The target is a UspA domain-containing protein from unclassified Chloroflexota.

Target sequence: MFHHILIGCDGSANAKKALEYAIDFAMHAGAELTVVTAFHRIPDYLGSPQYDDIVARLTLEAQKTAEMAAEQARACGIEKVHVEVLQGSPPECILTVADTRGCDCIVVGSRGLGEMRGLLLGSVSDRLAHHAKVPVLIVK

Starting nanobody, numbered sequentially like the target: EVKLVESGGGLVQPGGSLRLSCAASGSDDIMTGMGWYRQTPGKQRDLVADILTAGSTSYGDSVKGRFTISRDNTKNTVYLQMNSLKPEDTAVYYCYGFIDEDNVYWGQGTQVTVSS

Structure prediction before any mutation:
């Protein structure tokens, strides 16, 4: 069925559930798993020390999120786990990685960190639902 | 439209405490970073503290150990607990927040005065 599943991770509760489903699907299909964590570009007019400090801290946060997800997937027995940590708009990063790595399924949580409970979809899942060219599993 | 709404400023005696709050209204997304800068007349704005989505914090050297920044992501709100206040902390405190390079916001500023 699916051969290479992409999981978008931001550390939210919905993203953690989405990871569990992505791992389960990858295990049953014998699929590869790519973990994508993206963080936004930041304003550069904050000044050099502040800009560099924030970029470094966001990178570390994203690396930790991605490594924890990859460790969980490997502990469940998935052999081919790839990690992508990117600076950019999260839905655009996810779509680009899905294309460049040949992922045939995208898994994300319905909402990210702190998004409103009244929304059907958060901004990332909404953009993916409209623009992805492969199946998207949105986990609530 | 996104607005940052500050509160909690005022007049306090040296050694006292204040708690500043800044709520981001009108945003569907959580701020990637939020924090506080302060400005005294004739000087540039200085970093007081910032906090990122996952809780990483940074502090200006002059407030480290006395001020604590925190955030409630469900309310898109940042708080600054200011303890052991000194006359040198007297300034206008500006909340700031950003989602990305194009979505950057500043509050109107709130005055903090430390004086006997």
């Amino acid at each position: 069925m699916f051969h290479h599943i992409l999981i978008g991770c931001d550390g939210s509760a919905n993203a953690k559930k989405a990871l569990e489903y992505a791992i389960d699907f990858a295990m049953h299909a014998g699929a590869e798993l790519t973990v994508v964590t993206a963080f936004h570009r930041i304003p550069d007019y904050l000044g050099s020390p502040q800009y560099d400090d924030i970029v470094a801290r966001l990178t570390l946060e994203a690396q930790k999120t991605a490594e924890m997800a990859a460790e969980q997937a490997r502990a469940c027995g998935i052999e081919k786990v790839h990690v992508e940590v990117l600076q950019g708009s999260p839905p655009e990063c996810i779509l680009t990685v899905a294309d460049t790595r040949g992922c045939d399924c995208i898994v994300v949580g319905s909402r990210g960190l702190g998004e409103m409970r009244g929304l059907l979809l958060g901004s990332v899942s909404d953009r993916l639902a409209h623009h992805a060219k492969v199946p998207v599993l949105i986990v609530k | 439209e996104v607005k940052l709404v500050e509160s909690g400023g005022g007049l306090v005696q040296p050694g006292g405490s204040l708690r500043l709050s800044c709520a981001a209204s009108g945003s569907d997304d959580i701020m990637t970073g939020m924090g506080w800068y302060r400005q005294t007349p004739g000087k540039q704005r200085d970093l007081v503290a910032d906090i990122l989505t996952a809780g990483s914090t940074s502090y200006g050297d002059s407030v480290k150990g006395r001020f604590t920044i925190s955030r409630d992501n469900t309310k898109n709100t940042v708080y600054l607990q200011m303890n052991s206040l000194k006359p040198e902390d007297t300034a206008v405190y500006y909340c700031y927040g950003f989602i990305d390079e194009d979505n950057v916001y500043w509050g109107q500023g709130t005055q903090v005065t430390v004086s006997s």

Every structure and binding effect described here is a computed prediction, not a measurement.

The first mutant combines binder edits S56->N in CDR2 and E101->Y in CDR3. S56 hydrogen-bonds to target R57 and E61, while E101 pairs backbones with target R41 and rests against I42. Against the starting design, the mutant likely loses heavily on binding. No reliable complex emerges, and either edit could be responsible.

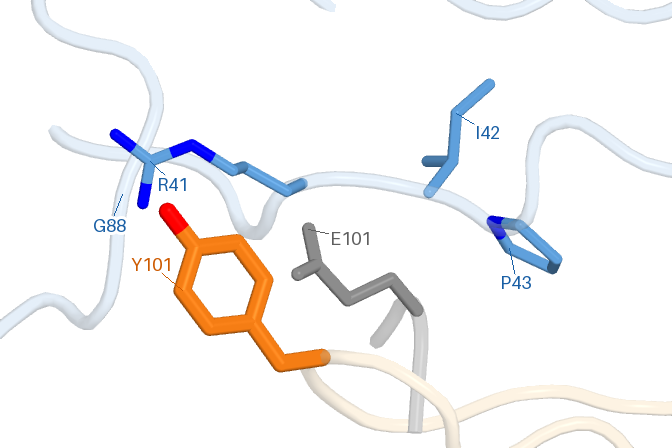
E101->Y, overlaid on the earlier pose near target R41, I42 and P43, with the old side chain gray, the new one orange and target residues blue. In every panel, a dashed line is a polar contact in that particular model; the text counts only contacts that most of the models share.

M34->L changes a CDR1 residue with no lasting target contact, and A54->L changes one lying against target E61. Together they raise predicted affinity, and this mutant becomes the incumbent. L34 still makes no steady contact, but L54 adds a backbone hydrogen bond to target E61 and reaches L113. The longer hydrophobic side chain plausibly explains the gain, though it is not tested alone.

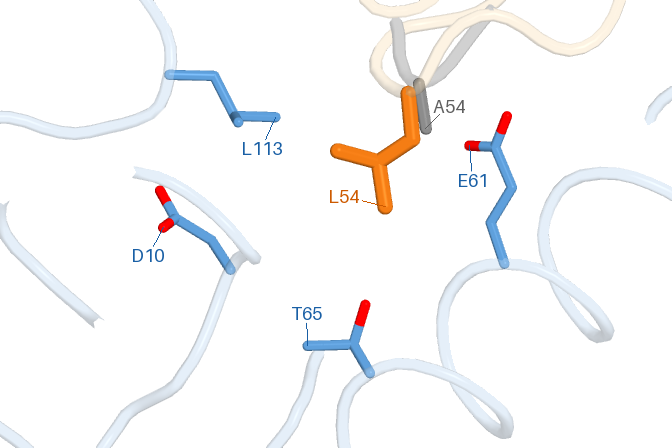
A54->L beside target E61, T65 and L113.

L52->W and G55->T both fall in CDR2, where L52 nestles against target I54, R57 and L58, and G55 grazes E61. In silico, this looks like a major downgrade. The mutant finds no dependable pose. Tryptophan may crowd the target helix, or threonine may strain a turn suited to glycine.

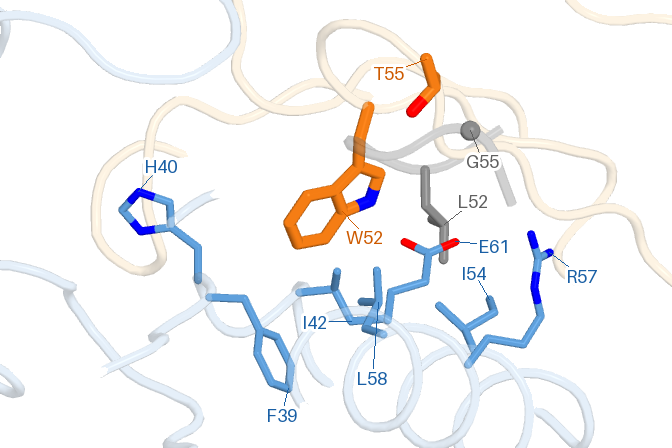
L52->W and G55->T near target I54, R57, L58 and E61.

L52->P alters the same helix contact, alongside S58->A, whose serine only brushes target D53 and R57. The binder is now predicted to bind far less readily. Its placement becomes uncertain, perhaps because proline removes a backbone hydrogen-bond donor and distorts CDR2.

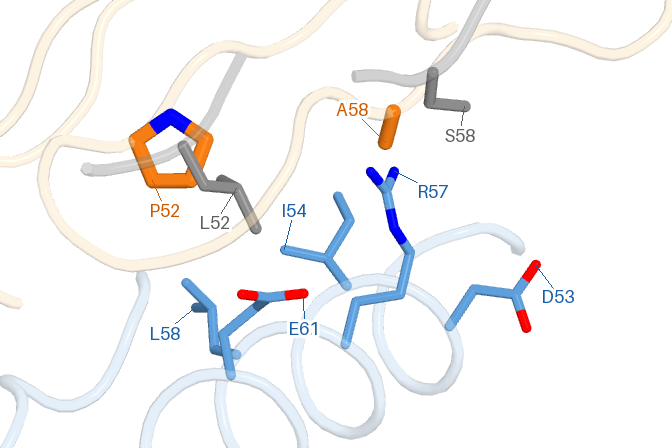
L52->P and S58->A near target D53, I54, R57 and L58.

D28->Y replaces a CDR1 residue that skims target L119, and F98->L replaces a CDR3 ring set against target I42, P43 and I54. With both in the sequence, expected affinity is about unchanged, so neither is kept. Y28 has no steady partner, and L98 retains only target I54. Elsewhere, binder contacts with target H40 and I42 appear while those with L46, L113 and S123 vanish, possibly balancing out.

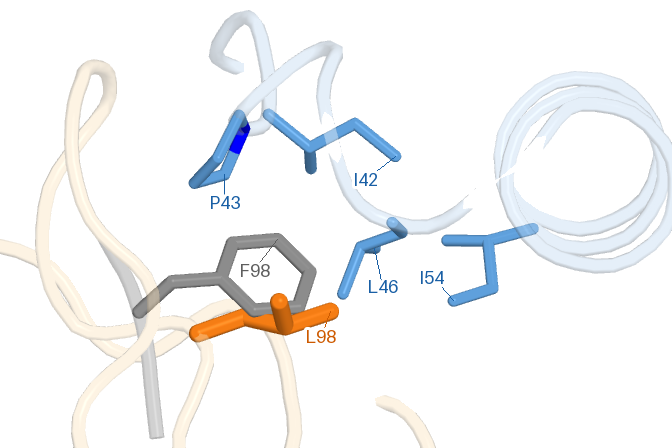
F98->L among target I42, P43, L46 and I54.

I99->Q and D100->N change neighboring CDR3 residues that both lean on target H40. Carrying them, the binder is probably little different from the incumbent, which stays. N100 preserves its contact and Q99 loosens, suggesting that neither the charge at 100 nor the hydrophobicity at 99 is essential.

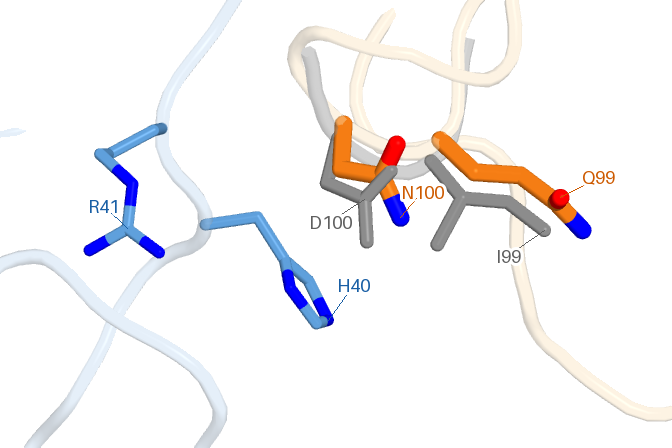
I99->Q and D100->N beside target H40 and R41.

D29->F removes a CDR1 hydrogen-bond partner of target S123, and F98->G removes the ring lying on target I42, P43 and I54. Against the incumbent, the pair likely loses by a wide margin. No credible pose remains. Since leucine is tolerated at 98, losing the side chain altogether may leave a hollow, although F29 could also be at fault.

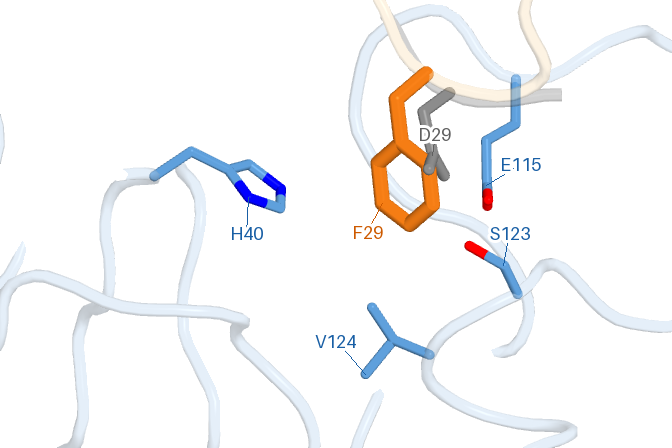
D29->F near target E115, S123 and V124.

D50->S and S56->P act on CDR2, where D50 forms a salt bridge with target R57 and S56 hydrogen-bonds to R57 and E61. They lower predicted affinity sharply, leaving no well-defined complex. Serine cannot pair charges and proline has no amide hydrogen to donate, so the hold on the helix may fail twice over.

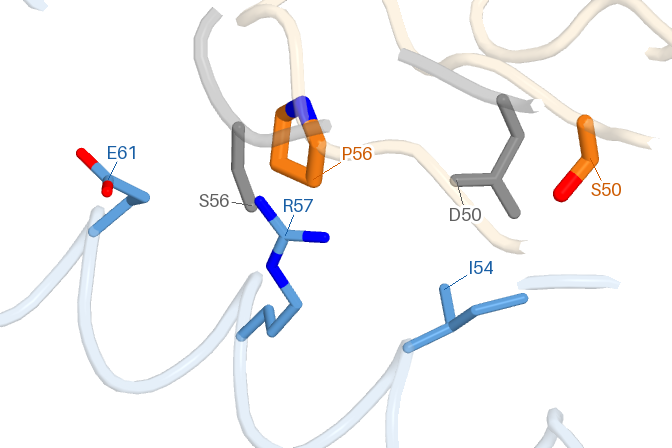
D50->S and S56->P near target I54, R57 and E61.

L54->Y enlarges the residue touching target E61 and L113, while S56->R lengthens the one bonded to R57 and E61. Computationally, this looks like a severe downgrade. The binder has no trustworthy placement. Tyrosine may be too bulky for the leucine's niche, but this mutant cannot separate the edits.

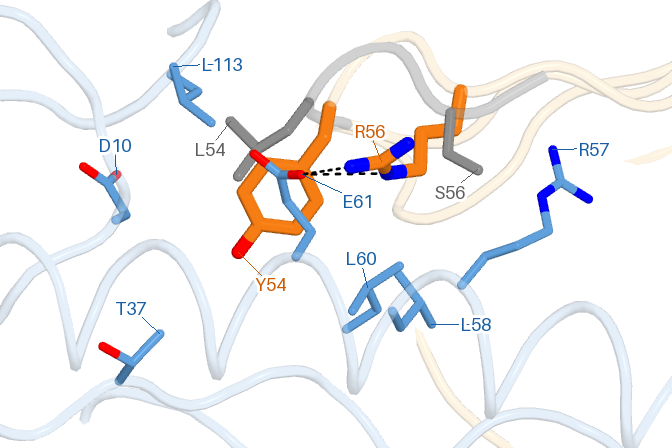
L54->Y and S56->R near target R57, L60, E61 and L113.

G33->L adds a side chain at a CDR1 position with no steady contact, and T57->D changes a CDR2 residue at the fringe of target R57. The modelled binder now binds more readily and becomes the incumbent. L33 takes over target I54 from binder L52 and F98, and L52 picks up target E61. Better hydrophobic filling is a reasonable explanation. D57 remains peripheral, though its charge might help near the arginine.

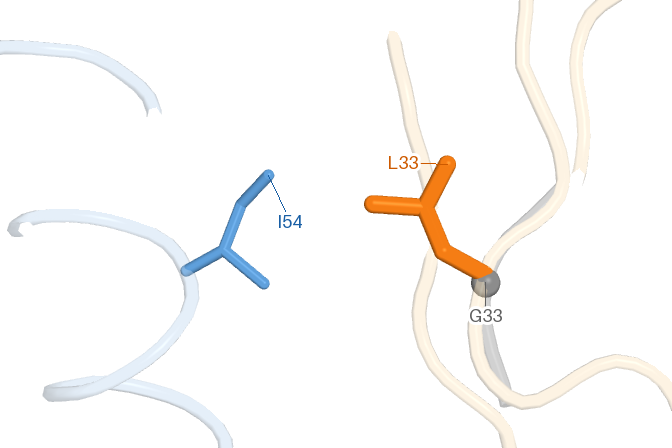
G33->L beside target I54.

G55->E alters a glycine whose backbone now hydrogen-bonds to target E61, and Y96->D replaces a CDR3 ring resting on target L46. With these edits, expected affinity is much lower. No convincing pose is found. One acid would sit near a glutamate and the other against a leucine, both plausibly unfavorable.

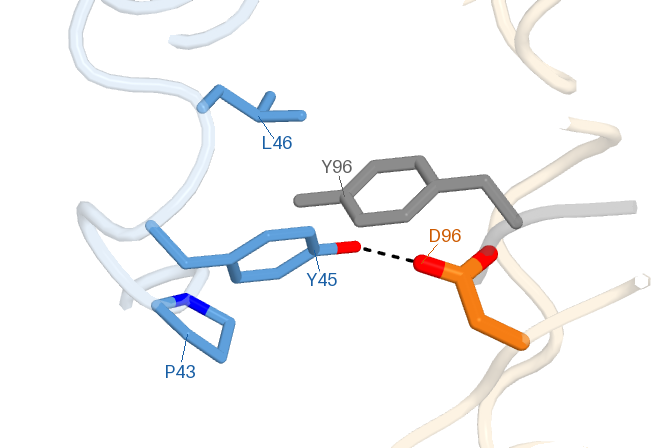
Y96->D near target P43, Y45 and L46.

I30->M changes CDR1's contact with target L113, and S58->M changes a residue just within reach of target D53 and R57. This mutant is probably about as strong a binder as the incumbent and is set aside. M30 loses its steady contact while M58 settles against target R57, which may be an even trade.

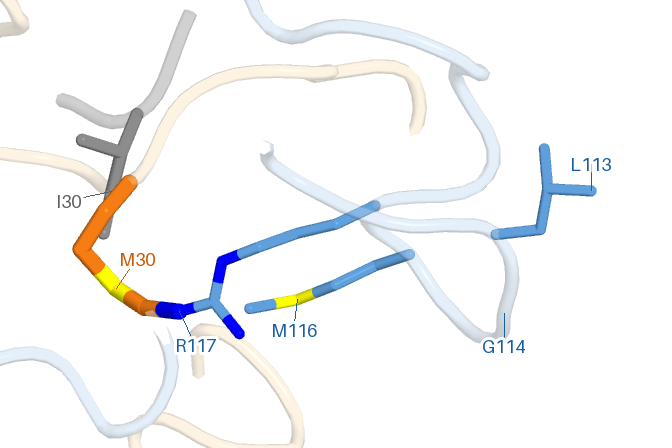
I30->M near target L113, G114 and M116.

D57->Q neutralizes the residue skirting target R57, and V104->F enlarges a CDR3 contact with target P43 and Y45. The mutant likely ties with the incumbent on binding and is not adopted. Both positions keep their partners, while binder F98 regains target I54 and binder W106 meets Y45. These added contacts bring no evident benefit, and the charge at 57 seems dispensable.

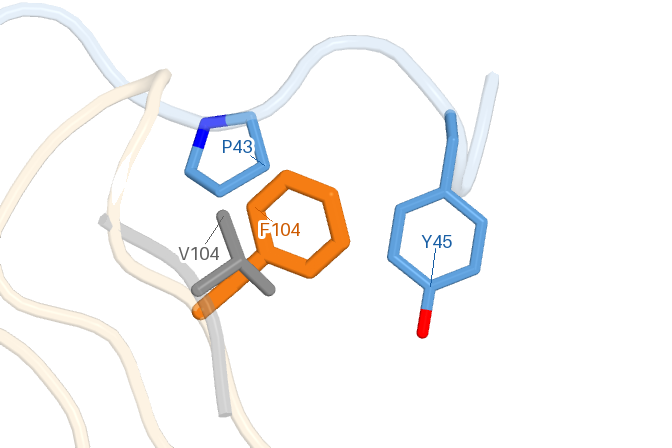
V104->F beside target P43 and Y45.

D29->K reverses a charge that sits near target E115 in a residue hydrogen-bonded to S123, and I30->F enlarges the contact with target L113. The pair lowers predicted affinity. K29 only grazes target G114, E115 and S123, while F30 covers L113 and G114. New contacts form with target L46, Q50 and M116, but binder L54 loses its backbone bond to E61. The lost hydrogen bonds may outweigh the relief of charge repulsion.

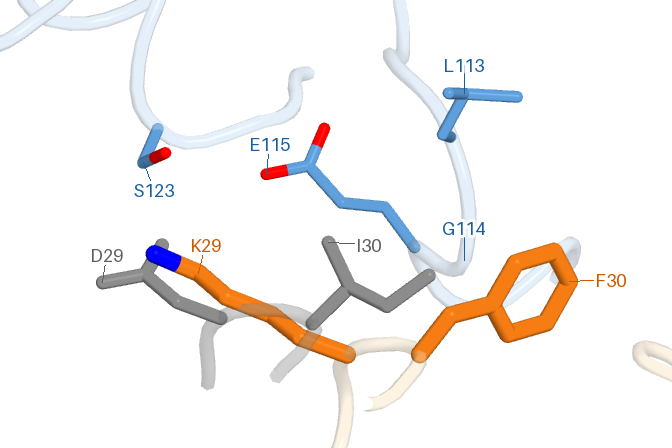
D29->K and I30->F near target L113, G114, E115 and S123.

D50->W replaces the salt-bridge partner of target R57, and G55->A adds a methyl group where the backbone bonds to target E61. In silico, this looks like a downgrade. W50 lies against target I54 and R57, and binder D57 gains a backbone bond to R57. However, the salt bridge is gone, as are the backbone bonds from binder 54 and 55 to E61 and from 56 to R57. Added bulk apparently cannot replace this polar network.

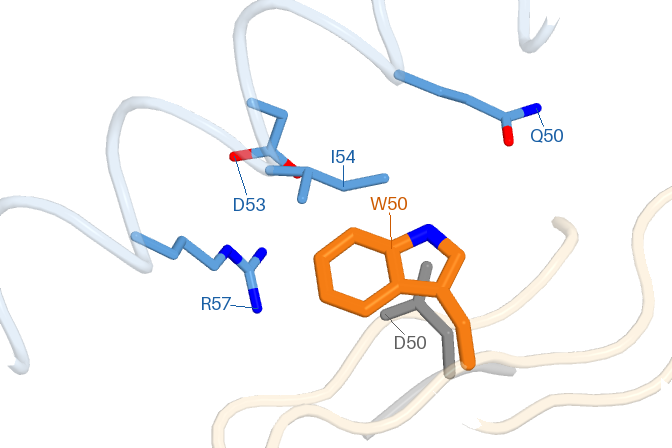
D50->W near target Q50, D53, I54 and R57.

L52->V shortens the residue against target R57, L58 and E61, and S56->R replaces the serine bonded to R57 and E61. The binder is now predicted to bind more readily and becomes the incumbent. V52 keeps all three partners. R56 gives up serine's side-chain bond but retains both backbone bonds and extends along target R57, L60 and E61, which may explain the gain. Its earlier failure therefore points toward L54->Y, or toward a need for the edits made since.

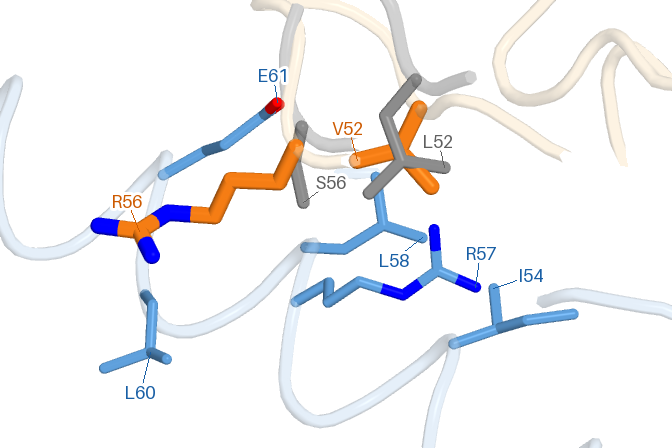
L52->V and S56->R near target R57, L58, L60 and E61.

This last incumbent is the best design, predicted to bind far better than the start. It carries G33->L, M34->L, L52->V, A54->L, S56->R and T57->D.

Final sequence: EVKLVESGGGLVQPGGSLRLSCAASGSDDIMTLLGWYRQTPGKQRDLVADIVTLGRDSYGDSVKGRFTISRDNTKNTVYLQMNSLKPEDTAVYYCYGFIDEDNVYWGQGTQVTVSS

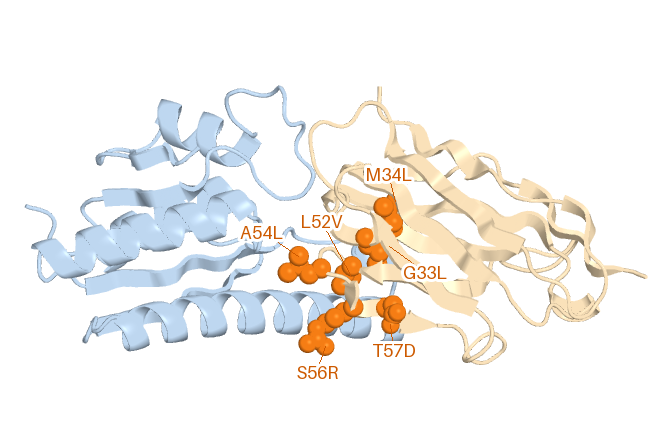
The final complex, with the target pale blue, the binder pale orange and changed side chains as orange spheres.

The predictions favor a binder that grips the target helix from I54 to E61, although paired edits leave individual contributions uncertain. That means an acid at binder 50 for target R57, modest aliphatic side chains at 33, 52 and 54, and glycine at 55. The backbone of binder 54 to 56 should stay bonded to target E61, and arginine at 56 can reach L60.

Around this core, the predictions favor hydrophobic side chains at binder 96 and 98 for target L46, I42 and P43, the backbone pairing of binder E101 with target R41, and binder D29 bonded to target S123. Binder positions 57, 58, 99, 100 and 104 appear more forgiving. The changes to avoid, on this evidence, are proline in CDR2, large aromatics at 50, 52 or 54, a side chain at 55, an acid at 96 and glycine at 98.